User: The target is methylated-DNA-[protein]-cysteine S-methyltransferase from Thiohalomonas denitrificans.

Target sequence: MSAISFDAVISTPLPGSWRVGFGLQAGRLSTLDFLPPRTPLVASGRPEVQRIAELLTDYFQDPHTTLRRIPLAPARTPFQARVRELMSAIPVGQTRSYGELAGQLRTASRAVAGACRANPVALVVPCHRVVSVSGPGGFMGAVDGPPLELKAWLLKHESV

Starting minibinder: MKFENFRLDVETFEEMIAVILTPKKSSKKEHVYVLYPYDGKWQWDEFELAEDEDFDEDVEVDEDEIEKLKEIFNKMVENNEDPEEVIEKLLQ

In silico complex, binder last:
């Protein structure tokens, strides 16, 4: 059995022609990842997948498109669920520091950073809106390179 | 217990304990553990924080020390042990 499969893979205007793939479990969005260019596009005939693909396409056209209404699969742990709630509450065009979220949770900034990095539903759960006090912080498990370019693009996209 | 390949740091909060293993050799990933109560029992999560590039190389990591720590946390959960006592033993 394949270890990774997506219900859809769509084109985006992201730098480097990166794509977005996402998958559902029991009708709820369970994964969303940024994928290298040329990752094969995948279309779906399932209405709920088509709806999410349309919302994501709308978001790339207009950053104020509301993605919060997309139903999400449960977070894997109670701690991750709480970090997800705080990330999801960050409005488009705003950011929060890891320390700010850690203060709200009464935990270590590194624990929040770890949970943000482990977020399986990028973009919709807006881990890109969580930043370091001295800079953008990490994204997709990296602190520089193409993943940070994607984070920077998303933040700029949302600042308009 | 002493860790030969990691520096261990502990941060205690009102309802959570964070245990951070930092590789003594530079440019290796940190391992962050969060111990917290949920539904009347202690639970734990593991996260990895990375500096860049070294993840794609063949880097020596002492998985034995990591697996021993996870076994300790799993026994803590199974036996309903006091996390502060478990952490105290780790720091010895």
């Amino acid at each position: 059995m394949s270890a990774i499969s997506f219900d859809a893979v769509i084109s985006t205007p992201l730098p480097g022609s990166w794509r977005v793939g996402f998958g559902l479990q029991a009708g709820r969005l369970s994964t969303l990842d940024f994928l290298p260019p040329r990752t094969p596009l995948v279309a779906s005939g399932r209405p709920e997948v088509q709806r999410i693909a349309e919302l994501l396409t709308d978001y790339f056209q207009d950053p104020h498109t509301t993605l919060r209404r997309i139903p999400l699969a449960p977070a894997r742990t109670p701690f991750q669920a709480r970090v997800r709630e705080l990330m999801s509450a960050i409005p488009v065009g705003q950011t929060r520091s890891y320390g700010e979220l850690a203060g709200q949770l009464r935990t270590a900034s590194r624990a929040v950073a770890g949970a943000c990095r482990a977020n399986p539903v990028a973009l919709v759960v807006p881990c890109h809106r969580v930043v370091s006090v001295s800079g953008p912080g990490g994204f997709m498990g990296a602190v520089d390179g193409p993943p940070l370019e994607l984070k920077a693009w998303l933040l700029k996209h949302e600042s308009v | 217990m002493k860790f030969e390949n990691f520096r261990l740091d502990v941060e205690t909060f009102e309802e959570m304990i964070a245990v951070i293993l930092t590789p003594k050799k530079s440019s290796k990933k940190e391992h962050v553990y969060v111990l917290y109560p949920y539904d009347g029992k202690w639970q734990w999560d593991e996260f990895e924080l990375a500096e860049d590039e070294d993840f794609d190389e063949d880097v020596e990591v002492d998985e034995d020390e990591i697996e021993k720590l996870k076994e300790i946390f799993n026994k803590m959960v199974e036996n309903n042990e006091d996390p502060e006592e478990v952490i105290e033993k780790l720091l010895q």

Advisor: All structures and changes in binding described here are predictions, not measurements.

User: The binder's I20, on strand 2, rests against target R110. True or false: the I20->Q candidate is predicted to bind less tightly than the starting design.

Advisor: True, far less tightly. No reliable bound arrangement emerges, so the starting sequence remains the working design. Polar glutamine probably makes a poor partner for the hydrocarbon stem of R110.

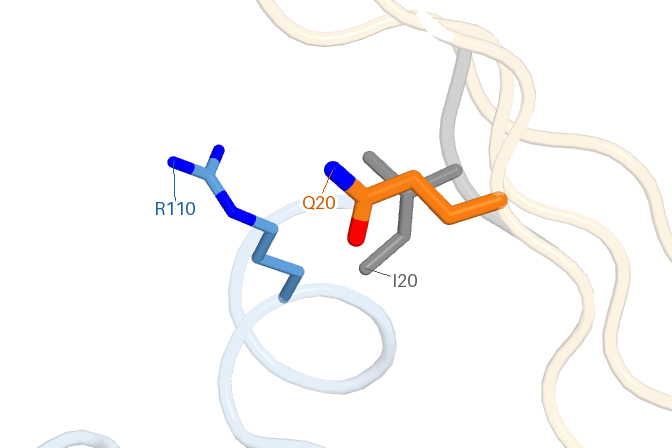
I20->Q beside target R110, with the old side chain gray, the new one orange and target residues blue. Here and below, any dashes link polar atoms that lie close in one sampled model; a bond that most other predictions lack is treated as absent in the text.

User: Binder A50, on strand 4, grazes target R117, G141 and V143. True or false: A50->I would favor predicted binding.

Advisor: True, and it joins the working design. I50 only brushes R117, so contacts don't explain the gain. Isoleucine's preference for strands may help.

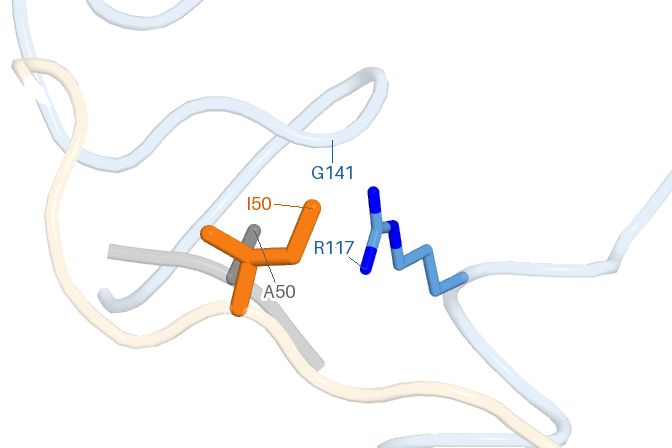
A50->I with target R117 and G141.

User: The binder's loop residue E51 lightly touches target R110 and V143. Tell me if E51->F compromises binding.

Advisor: It doesn't; predicted binding strengthens, and F51 is kept. The ring lies against target G141, binder I50 gains a backbone-to-backbone hydrogen bond with target V143, and binder D45 gains a hydrogen bond to target Q80. Glycine leaves room for a flat ring, which may help seat this end of the binder.

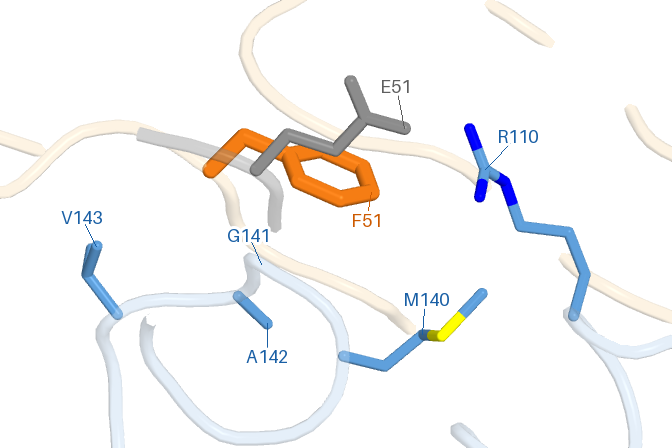
E51->F with target R110 and M140 through V143.

User: Binder E11, on strand 1, just reaches target A108. True or false: the E11->N candidate is expected to bind less tightly than the working design.

Advisor: True, so E11 stays. N11 has no consistent target contact, and the binder loses both D45's hydrogen bond to Q80 and F51's contact with G141. The cause is unclear, though removing negative charge near an arginine-rich surface may contribute.

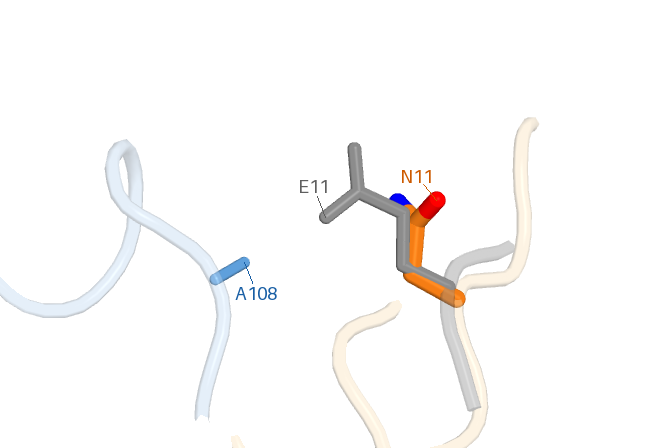
E11->N near target A108.

User: Binder L49, on strand 4, sits against target R110 and A113. True or false: relative to the working design, L49->D would favor binding.

Advisor: False; it is predicted to disfavor binding heavily, and is dropped. There is no trustworthy complex to inspect. Despite the nearby arginine, this spot seems to need nonpolar bulk, and burying a carboxylate is costly.

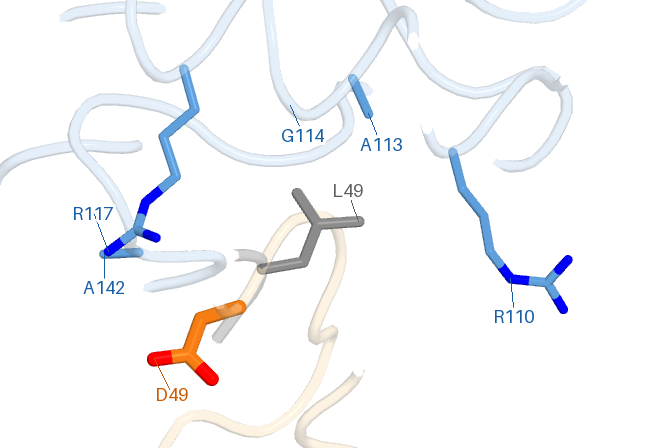
L49->D among target R110, A113, G114, R117 and A142.

User: Binder E30, on strand 3, lies along target R110 and forms a salt bridge with it. Tell me if E30->I compromises binding.

Advisor: Yes, predicted binding is severely compromised, so E30 is retained. The candidate cannot be placed reliably on the target. Isoleucine offers nonpolar contact but no charge, suggesting that the salt bridge matters.

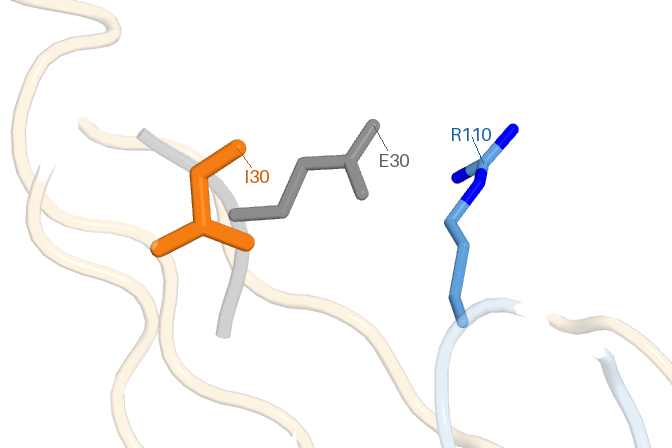
E30->I beside target R110.

User: Back to binder L49, which contacts target R110 and A113. True or false: the L49->A candidate is predicted to bind less tightly than the working design.

Advisor: True, much less tightly, with no dependable binding geometry. L49 stays. Alanine adds no charge yet fails as aspartate does, so losing leucine's nonpolar reach is the likely shared problem.

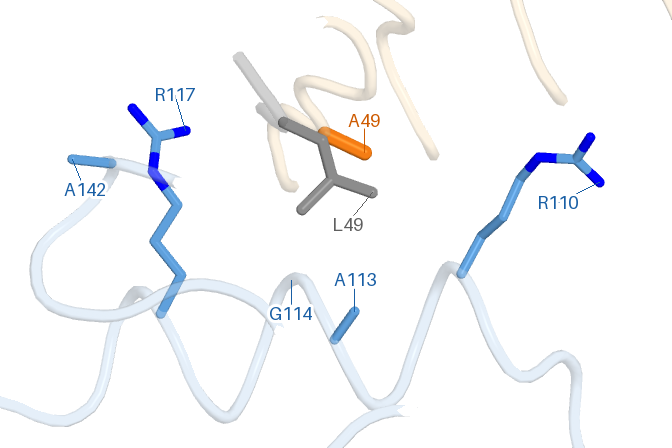
L49->A among target R110, A113, G114, R117 and A142.

User: Binder F47, on strand 4, nestles against target F79, Q80, G114, A115 and A118. True or false: F47->M would favor binding.

Advisor: False; modelled binding falls sharply, and F47 remains. No convincing complex forms. The small target residues probably create a shallow bed for a flat ring, which flexible methionine fills poorly.

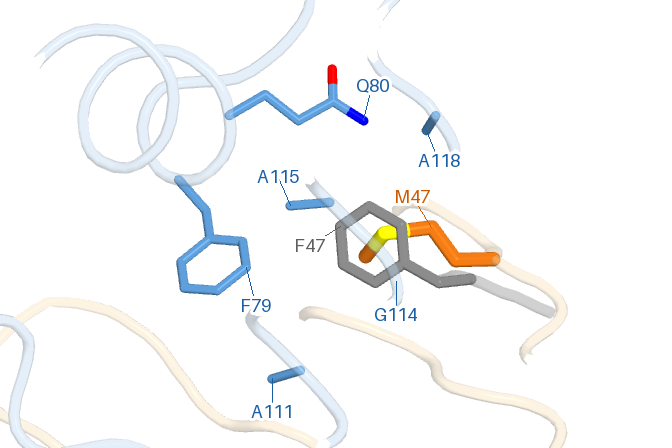
F47->M with target F79, Q80, A111, G114, A115 and A118.

User: Binder E30 pairs with the charge of target R110. Tell me if E30->K compromises binding.

Advisor: Yes, the predicted loss is large, and the candidate is set aside without a reliable placement. Lysine may repel R110, but since neutral isoleucine also fails, the missing negative charge is the simplest explanation for both.

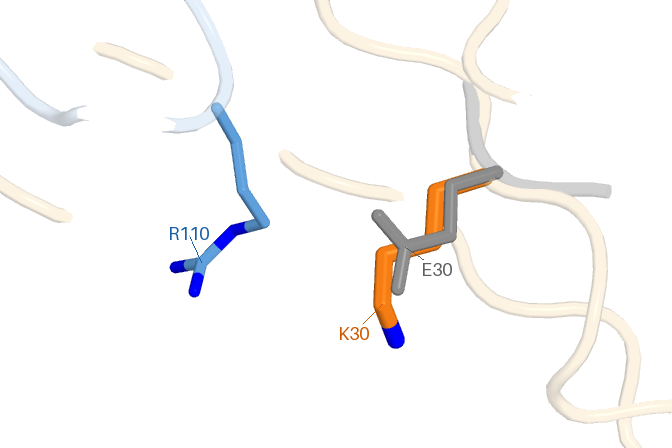
E30->K beside target R110.

User: The binder's F47 ring spans target F79, Q80, G114, A115 and A118. True or false: the F47->L candidate is expected to bind less tightly than the working design.

Advisor: True, by a wide margin, so F47 stays. The new contacts are too uncertain to describe. Leucine and methionine are both hydrophobic, which suggests that this site also needs the ring's size and shape.

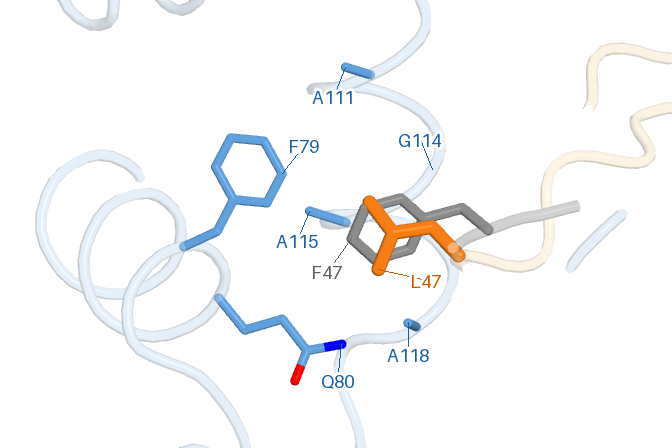
F47->L with target F79, Q80, A111, G114, A115 and A118.

User: Binder V34, on strand 3, touches target F79 and A111. True or false: relative to the working design, V34->F would favor binding.

Advisor: False; it would strongly disfavor computed binding, and is not kept. No credible bound structure emerges. The ring is probably too large for the space between this strand and the target's helices.

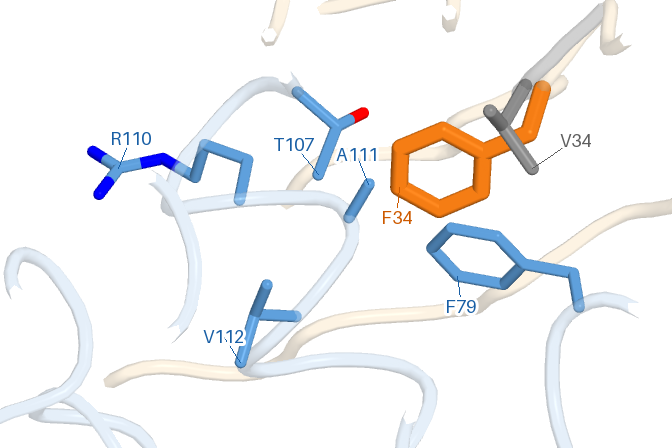
V34->F laid onto the earlier design's pose, with target F79, T107, R110, A111 and V112.

User: The binder's loop residue D52 skims target V143. Tell me if D52->E compromises binding.

Advisor: No, predicted binding is about the same, and the working design keeps D52. E52 also only skims V143, while binder D45 loses its hydrogen bond to target Q80. A slightly longer acid probably matters little at the interface's edge.

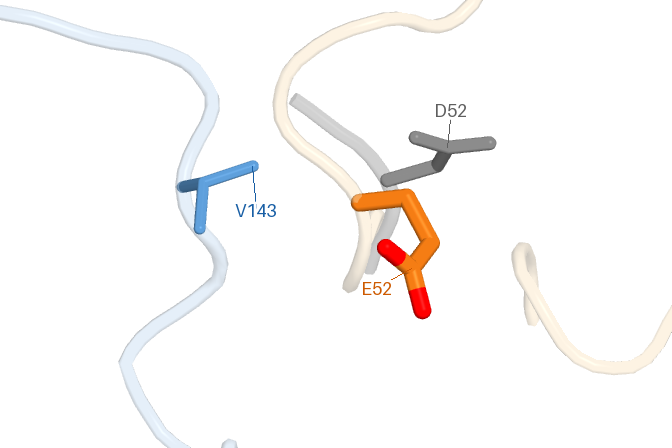
D52->E near target V143.

User: Binder V32, on strand 3, fits against target R110 and A111. True or false: the V32->L candidate is predicted to bind less tightly than the working design.

Advisor: True, far less tightly, so V32 stays. L32 touches the same residues, and binder E11 gains a salt bridge to R110. However, the binder loses V34's contact with F79, I50's backbone hydrogen bond with V143 and F51's contact with G141. The extra bulk plausibly shifts the sheet out of its close fit.

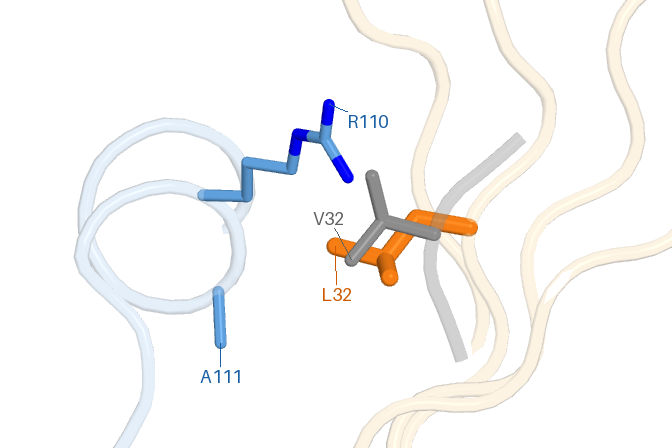
V32->L with target R110 and A111.

User: The binder's loop residue M16 leans on target F79. True or false: M16->E would favor predicted binding.

Advisor: True, and E16 enters the working design. It forms a salt bridge with target R82 and a hydrogen bond to target T107. Binder L49 and I50 gain contacts with target F139 and V143, respectively, while binder D45 loses its bond to Q80 and binder F51 leaves G141. A carboxylate probably makes use of polar partners that methionine cannot satisfy.

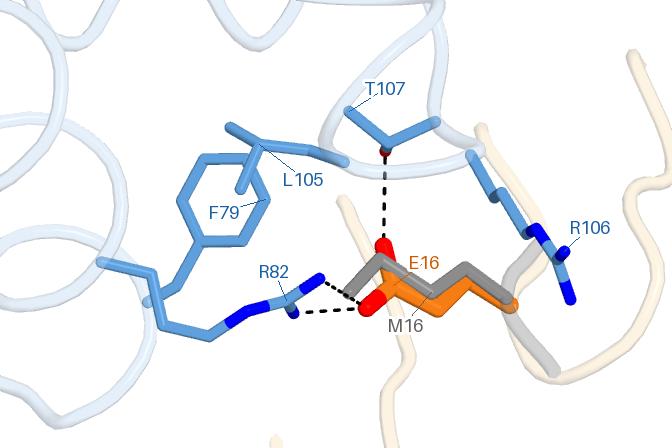
M16->E with target F79, R82, L105, R106 and T107.

User: Binder Y36, on strand 3, covers target P78 and F79. Tell me if Y36->V compromises binding.

Advisor: Yes, modelled binding is much weaker, and Y36 is retained. V36 reaches only F79. Binder Q43 now touches target P78 and binder D45 regains its bond to Q80, but binder L49, I50 and F51 lose contact with target F139, V143 and M140, respectively. Aromatic rings sit well against proline, and this one may hold the whole sheet in position.

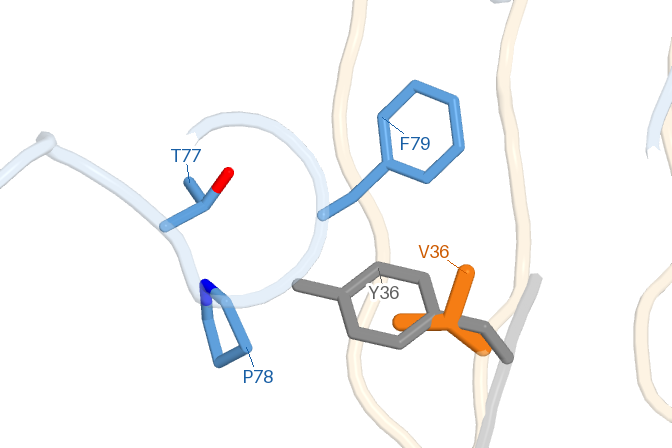
Y36->V with target T77, P78 and F79.

User: In the working design, binder V34 contacts target F79. True or false: the V34->M candidate is expected to bind less tightly.

Advisor: True, so V34 stays. M34 touches target F79 and A111, and binder E11 gains a salt bridge to target R110, but binder F47 loses contact with target A118. As with phenylalanine here, the larger side chain probably crowds the interface.

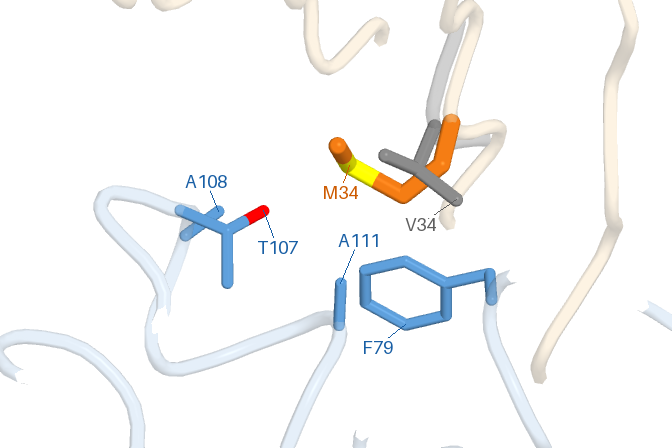
V34->M with target F79, T107, A108 and A111.

User: Which design is best overall?

Advisor: The one carrying A50->I + E51->F + M16->E. It is predicted to bind far better than the start, with a confidently modelled interface in which binder F51 lies against target M140 and A142.

Final sequence: MKFENFRLDVETFEEEIAVILTPKKSSKKEHVYVLYPYDGKWQWDEFELIFDEDFDEDVEVDEDEIEKLKEIFNKMVENNEDPEEVIEKLLQ

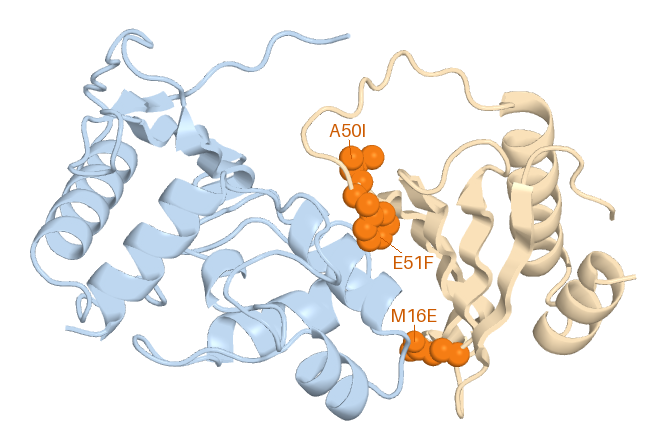
The final complex, with the target pale blue, the binder pale orange and the side chains that differ from the start as orange spheres.

User: What does this target want from a binder?

Advisor: The predictions favor a sheet fitted closely against the target's helices. Around target R110, they favor an acid at binder position 30 and nonpolar side chains such as I20, V32 and L49. They favor aromatic rings at binder position 47, over target F79 and the small residues G114, A115 and A118, and at position 36, over target P78 and F79. Compact valines suit binder positions 32 and 34.

At the edges, they favor binder E16 facing target R82 and T107, and hydrophobic I50 and F51 along the target's M140 to V143 loop. Glutamate fares better than asparagine at binder position 11, while either acid serves at 52.

By these predictions, the things to avoid in the binder are removing or reversing the charge at 30, putting a polar residue at 20, shortening 49, replacing the rings at 36 and 47, and enlarging 32 or 34, even when the extra bulk brings new contacts.